# Side-chain requirements of a nanobody against a DUF2750 protein

A surface that mixes hydrophobic side chains, charged groups and exposed backbone poses a chemical problem: a binder must cover the nonpolar patches without leaving the polar groups stripped of both water and partners. The site examined here, on a DUF2750 domain-containing protein from Gammaproteobacteria, spread all three features across helices, strands and loops.

Target sequence: MRYTPTESEYAAVPRMSDGERLDYFLTRVFETDEVWFLKNPMRPFERSLGGTIYLPVWPYRRFASEAALEQWQDCVPSSVSLDHYLEIMLAEQVSPGALIEIMPRGEAAGCVITPVRLRSILEAMIDVGSYHLDG

Starting nanobody: QVQLVESGGGLVQSGDSLRLSCTASGRISGFSIMGWYRQAPGKRRELVADIFSAGLTVYADSVKGRFTISRDNTKDTVYLQMNSLKPEDTAVYYCNAYNSGDAEEYWGKGTQVTVSS

The predicted pose of the binder on its target:
């Protein structure tokens, strides 16, 4: 079981489309049982852009750490298990109306998903225990 | 502005196959997720299968091995090949598409699949 991106994966991230980011995030958090986010300082970090609140997430520590160092220097990387993410964070700790921001790139929001939809996807993946990555 | 149109439903006998298709049209293309849900009378709508633009697939356990989801990203079209149909598969099947750019879901009107014993 791998807990870091390969160098090839790391190099590919800047060119990933929204769909590729979502696929990559989902397959990796399901494999590792880790959802990475930032804390500032005691609460999950959320950012506002254009009146909408976003909570950034990543599939590996390296990406979250890099984001903190480069963009959100008051934050520290943190992770929770997939079960904790589903039962506690998505259910209770995300601000009302906030969107989950998958592996953000630059200042624009990009790849986003509602907590309800993300929970539904993750629960389906856990319940059926099957998925395929094509390509 | 965005319209999902299903086709391929119908009445078949147990053991038969059907192929559903759904095409999205309108101002959005390249949906992050396209998929199929179904709802039988008196039951909640349930996931049948999702397919992601990069190829990840997720299936409900009840259809795994019998149904195959696929998509043609150039046409914003998703397909569901349903083999070895059972009376329990009788439901209205809804196409679903999710756009990660605006975090919005889009639904078709549904197509009836009926499997007689």
């Amino acid at each position: 079981m791998r807990y870091t991106p390969t160098e090839s994966e790391y190099a590919a991230v800047p060119r990933m489309s929204d769909g590729e980011r979502l696929d990559y995030f989902l397959t990796r958090v399901f494999e590792t049982d880790e959802v990475w986010f930032l804390k500032n300082p005691m609460r999950p970090f959320e950012r506002s852009l254009g009146g909408t609140i976003y909570l950034p997430v990543w599939p590996y520590r390296r990406f979250a750490s890099e984001a903190a160092l480069e963009q959100w220097q008051d934050c520290v990387p943190s992770s929770v298990s997939l079960d904790h993410y589903l039962e506690i964070m998505l259910a209770e700790q995300v601000s009302p109306g906030a969107l989950i921001e998958i592996m953000p790139r630059g200042e624009a929001a990009g790849c986003v998903i509602t907590p309800v939809r993300l929970r539904s996807i993750l629960e389906a993946m856990i319940d059926v225990g099957s998925y395929h990555l094509d390509g | 502005q965005v319209q999902l149109v299903e086709s391929g439903g119908g009445l078949v006998q147990s053991g038969d196959s059907l192929r559903l298709s759904c095409t999205a049209s309108g101002r959005i293309s390249g949906f992050s997720i396209m998929g199929w849900y179904r709802q039988a009378p008196g039951k909640r709508r349930e996931l049948v299968a999702d397919i992601f633009s990069a190829g990840l697939t997720v299936y409900a356990d009840s259809v795994k091995g019998r149904f195959t989801i696929s998509r043609d990203n150039t046409k914003d079209t998703v397909y569901l090949q349903m083999n070895s149909l059972k009376p329990e598969d009788t439901a209205v099947y809804y196409c679903n598409a999710y756009n990660s750019g605006d975090a919005e879901e889009y639904w078709g009107k549904g197509t009836q699949v009926t499997v007689s014993s």

All structures and binding effects were computed, and none was tested by experiment. Each design was compared with the template, the best sequence up to that point. Numbering is sequential along each chain, and residues belong to the nanobody unless assigned to the target.

## CDR1 and CDR2 against the helical face

The CDR1 replacement I33L was predicted to diminish binding greatly. I33 had rested against target L22, whereas the leucine design could not be placed reliably on the target. Isoleucine's branching near the backbone may have suited this spot, but there were no dependable new contacts to compare.

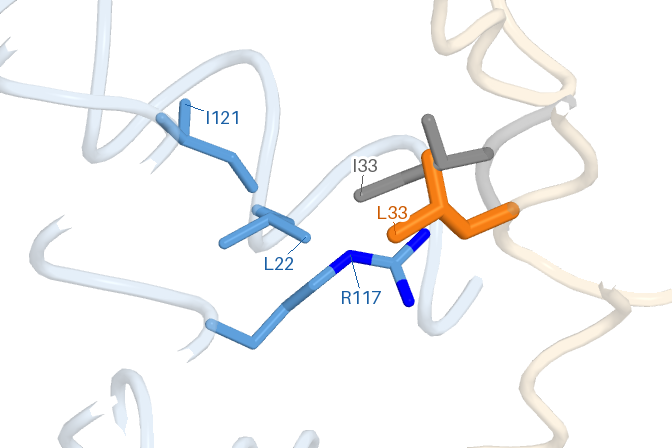
I33L beside target L22, R117 and I121, with the old side chain in gray, the new one in orange and target residues in blue. Dashes in these pictures mark polar contacts in a single prediction; the discussion ignores those that don't recur across predictions.

With L56I in CDR2, predicted affinity was much lower. L56 had hydrogen-bonded through its backbone to target D23 and lain against target L26, T27, Y131 and H132. The isomer gave no trustworthy bound arrangement, suggesting that hydrophobicity alone was insufficient here.

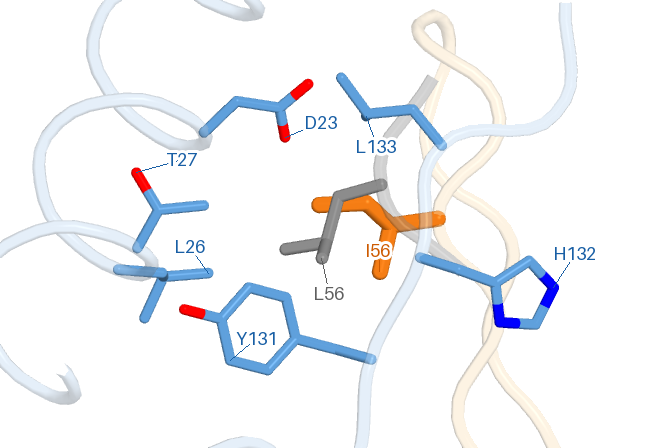
L56I with target D23, L26, T27 and Y131 to L133.

## CDR3 along the target strand

Y98F left predicted affinity about the same and was not adopted. Y98 had hydrogen-bonded to the backbone of target V112 and contacted target I113 and R117. Phenylalanine, which lacks the hydroxyl, kept only the I113 contact, so the hydrogen bond appeared dispensable.

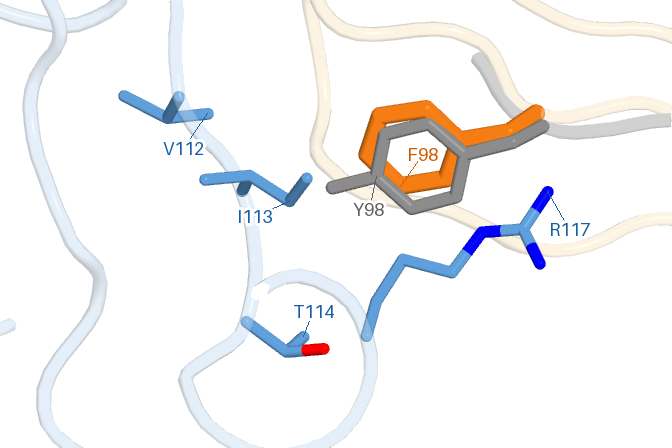
Y98F with target V112, I113, T114 and R117.

G101R came out ahead in the prediction and became the template. Both glycine and arginine only grazed target D18, G110 and V112, so direct contacts did not explain the gain. Longer-range attraction to the acidic target D18 was one possibility.

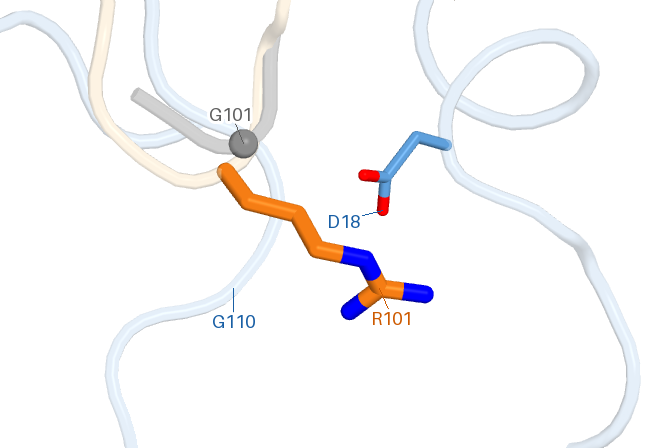
G101R near target D18 and G110.

## CDR2 and the target's C-terminal loop

T57I was predicted to boost binding greatly and was carried forward alongside G101R. Threonine had made no persistent contact. Isoleucine formed a backbone-to-backbone hydrogen bond with target H132 and packed against target H132 and D134. Elsewhere, L56 gained contact with target L133 and A103 with target V112, while Y98 lost a hydrogen bond to the backbone of target T114. Isoleucine favors an extended backbone and offers more nonpolar surface than threonine, which may have helped the target loop settle alongside CDR2.

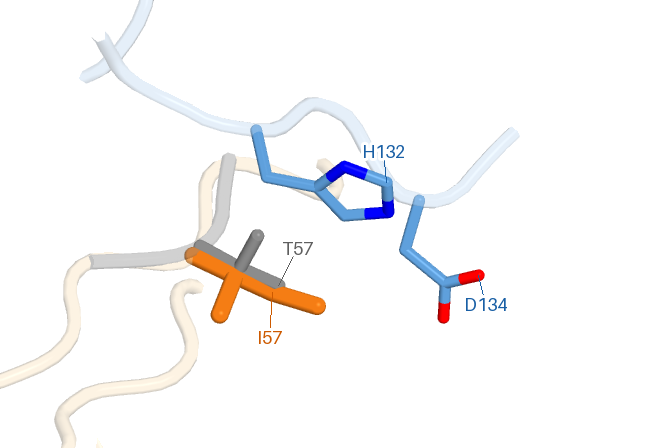
T57I with target H132 and D134.

L56I, repeated on the T57I/G101R template, came out behind in the prediction. Isoleucine retained packing with target D23, L26 and L133, but exchanged target Y131 for T27, and its backbone bonded to target H132 instead of D23. K64 also lost contact with target V128. New contacts from F52 and A54 to target D23, and a salt bridge from R101 to target D18, apparently did not compensate. Leucine's shape thus seemed preferable in both backgrounds.

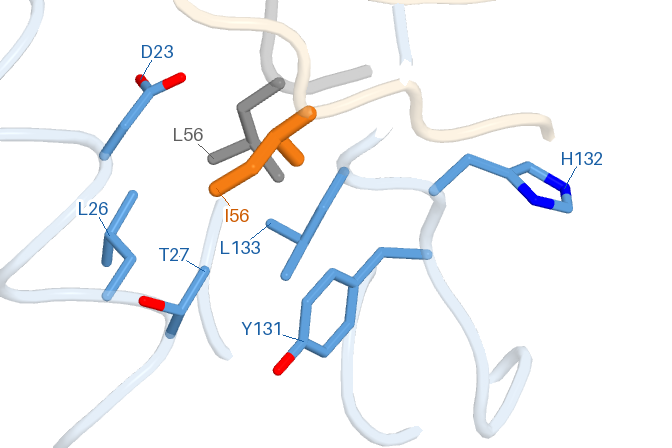
L56I with target D23, L26, T27, Y131, H132 and L133.

## CDR3 around target R117 and the adjoining strand

N96H made the nanobody less likely to bind, by the model. Asparagine had hydrogen-bonded to target R117, which histidine hardly touched. Contacts from L56, I57 and K64 to target D23, D134 and V128, respectively, also disappeared. The compact amide probably presented an acceptor to the arginine better than the bulkier ring could.

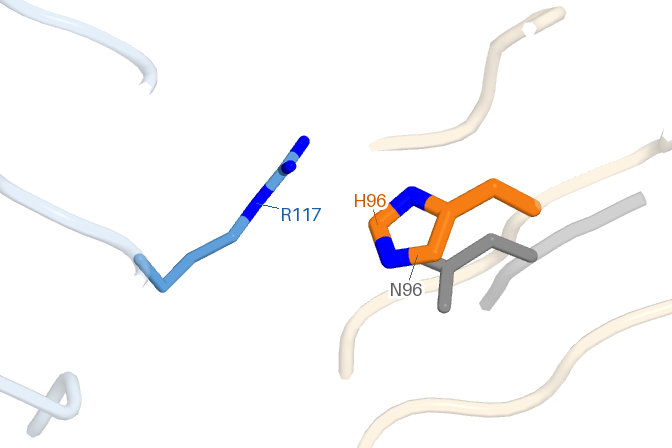
N96H beside target R117.

For Y98N, predicted affinity was far lower. In this template, tyrosine had packed against target I113 and hydrogen-bonded to the backbone of target V112 and I113. Asparagine made only glancing contact with target R117 and was presumably too short to reach the strand.

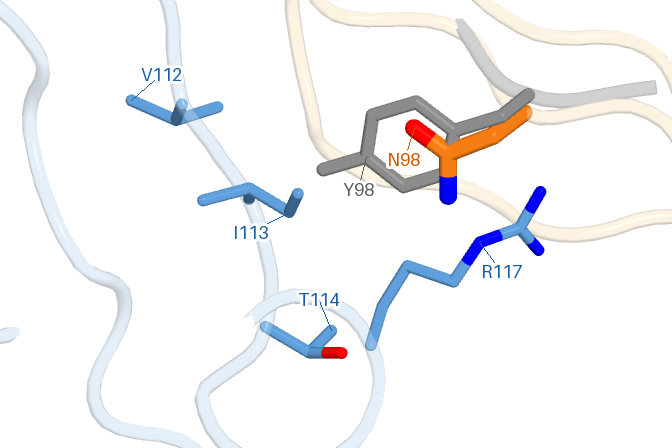
Y98N with target V112 to T114 and R117.

Y98Q came out far behind in the prediction. Glutamine hydrogen-bonded to target R117, and packing appeared between Y37 and that arginine and between S100 and target D18. However, tyrosine's strand contacts were lost. Given the tolerance for phenylalanine, the likely deficit was an aromatic ring against target I113.

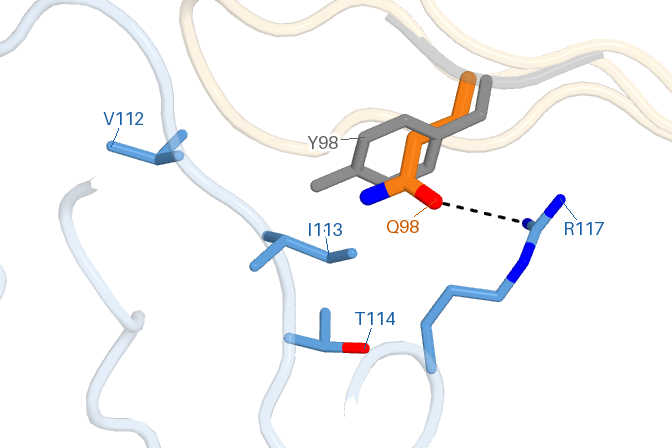
Y98Q with target V112 to T114 and R117.

E105M was predicted to diminish binding sharply. Glutamate had formed a salt bridge with target R117, and the methionine design yielded no credible binding pose. A neutral side chain cannot offset the arginine's charge, which plausibly accounted for the loss.

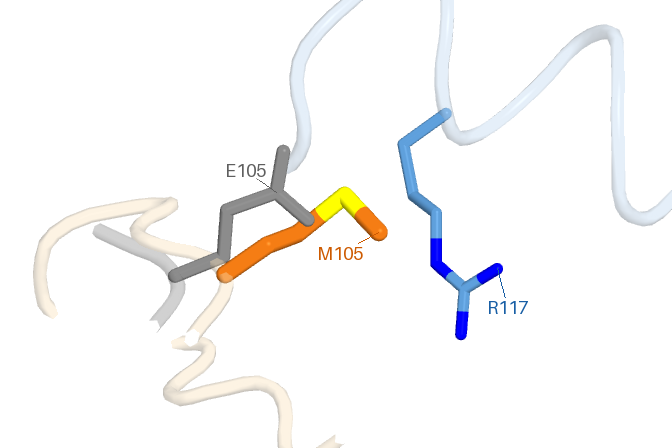
E105M beside target R117.

With S100W, the model made binding much less likely. Serine had hydrogen-bonded to target D18 while its backbone paired with that of target V112. No reliable complex emerged with tryptophan, perhaps because the large indole could not fit where the two backbones met.

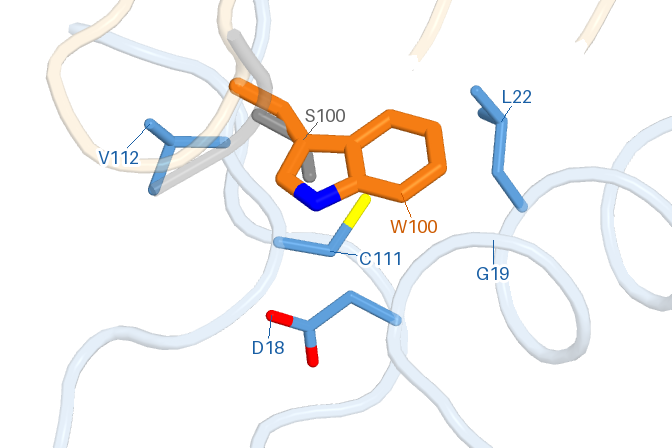
S100W with target D18, G19, L22, C111 and V112.

## CDR2 beside target H132

I57F fell far behind the template in the prediction. Phenylalanine preserved the backbone bond and packing with target H132 but no longer contacted target D134. L56 lost its contact with target L133, and Y37 its hydrogen bond to target R117. At target V128, D61 gained packing, while K64 traded packing for a hydrogen bond to the backbone. The flat ring seemed to fit the loop less well than a branched aliphatic group, and I57 was retained.

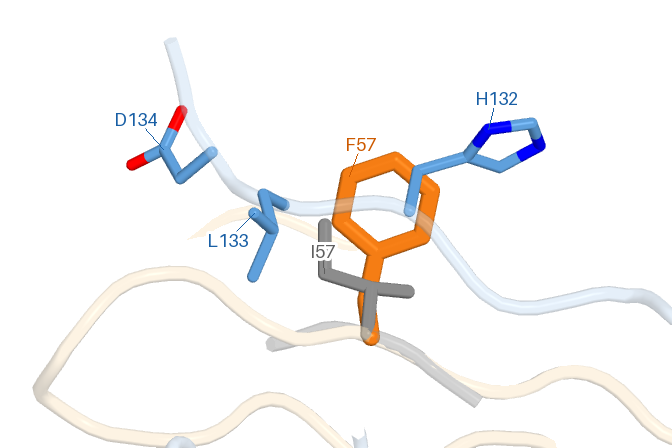
I57F with target H132, L133 and D134.

## The central residues of CDR3

N99R raised predicted affinity and joined T57I/G101R in the template. Neither residue made lasting contact with the target. Elsewhere, D61 gained packing with target D127 and Y98 with target R117, while Y37 lost its hydrogen bond to that arginine and A103 its contact with target V112. These shifts offered no clear explanation, although a change in loop conformation or overall charge could have contributed.

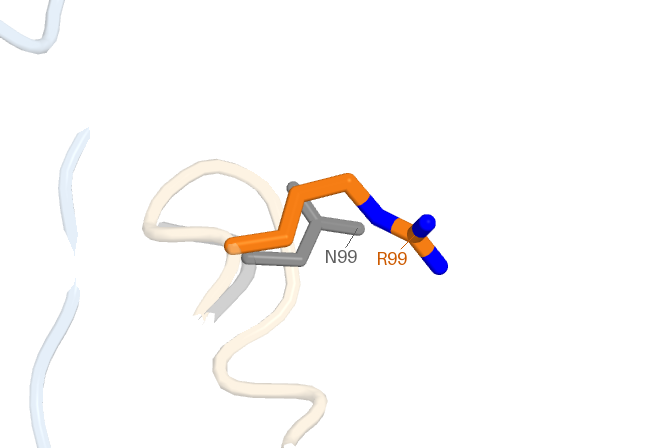
N99R, with no target residue near enough to be drawn.

Y98A was predicted to diminish binding severely. Alanine gave up the hydrogen bonds to the target strand and the packing against target I113 and R117, merely brushing the latter. Y37 gained contacts with target R117 and S100 with target D18, while D61 lost target D127. As with the two amides, removal of the ring was the probable cause.

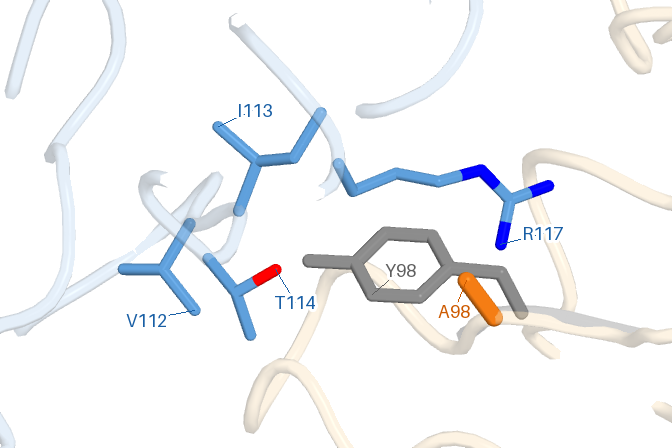
Y98A with target V112 to T114 and R117.

For S100L, predicted affinity was much lower. Leucine kept serine's backbone bond to target V112 and contact with target C111, and added packing against target D18, L22 and I113. However, one Y98 hydrogen bond moved from target V112 to T114, and A54 and D61 lost target G19 and D127, respectively, although Y59 gained target H132. Despite the added contacts, the extra bulk may have displaced the nanobody from a better fit.

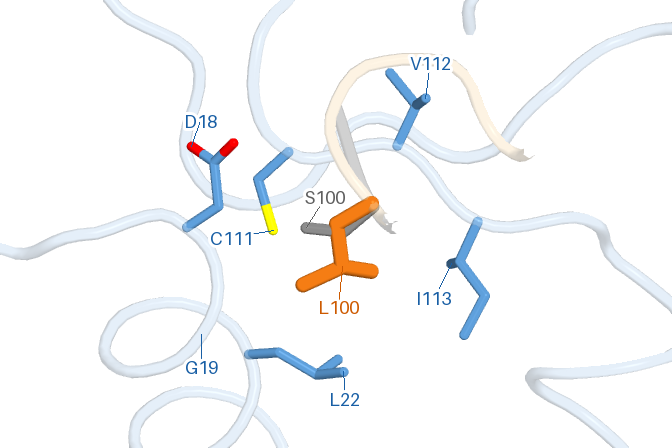
S100L with target D18, G19, L22 and C111 to I113.

S100A came out about level in the prediction, and the template kept serine. Alanine preserved the backbone bond to target V112 and packing with target C111. It also touched target D18, which gained hydrogen bonds from S32 and the R101 backbone. Target R117 regained its bond to Y37 but lost its salt bridge with D50, while A54 lost target G19 and Y98 its bond to target I113. Taken with leucine and tryptophan, this suggested that small size mattered more than the hydroxyl.

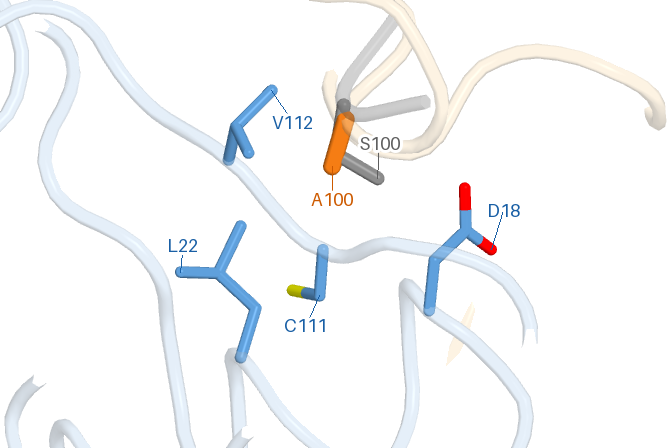
S100A with target D18, L22, C111 and V112.

## The interface as a whole

The best design was T57I/N99R/G101R, with a confidently modeled interface and much higher predicted affinity than the starting nanobody.

Final sequence: QVQLVESGGGLVQSGDSLRLSCTASGRISGFSIMGWYRQAPGKRRELVADIFSAGLIVYADSVKGRFTISRDNTKDTVYLQMNSLKPEDTAVYYCNAYRSRDAEEYWGKGTQVTVSS

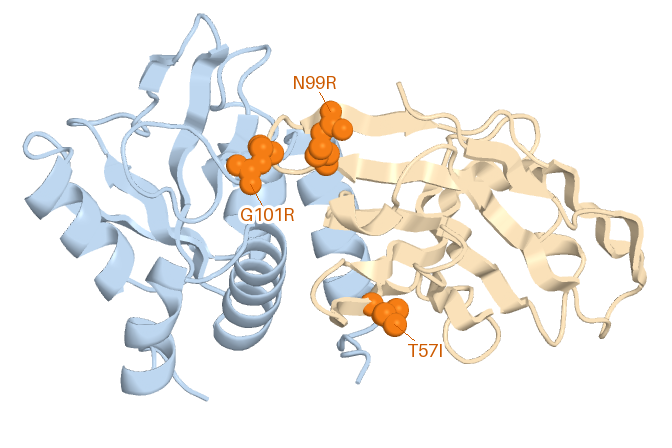
The final complex, with the target in pale blue, the nanobody in pale orange and the T57I/N99R/G101R side chains as orange spheres.

In CDR1 and CDR2, the predictions favored precisely shaped aliphatic residues: isoleucine at 33 against target L22, leucine at 56 between the target's helix and C-terminal loop, and isoleucine at 57, its backbone paired with target H132. F52 and V58 extended this hydrophobic surface but were never varied.

In CDR3, they favored an aromatic ring at 98 against target I113, a small residue at 100 beside target V112, and polar partners for target R117, namely asparagine at 96 and glutamate at 105. Arginines at 99 and 101 were favored without firm contacts of their own. The replacements to avoid, by the model, were leucine–isoleucine swaps at 33 and 56, phenylalanine at 57, histidine at 96, loss of the ring at 98, bulk at 100 and removal of the charge at 105.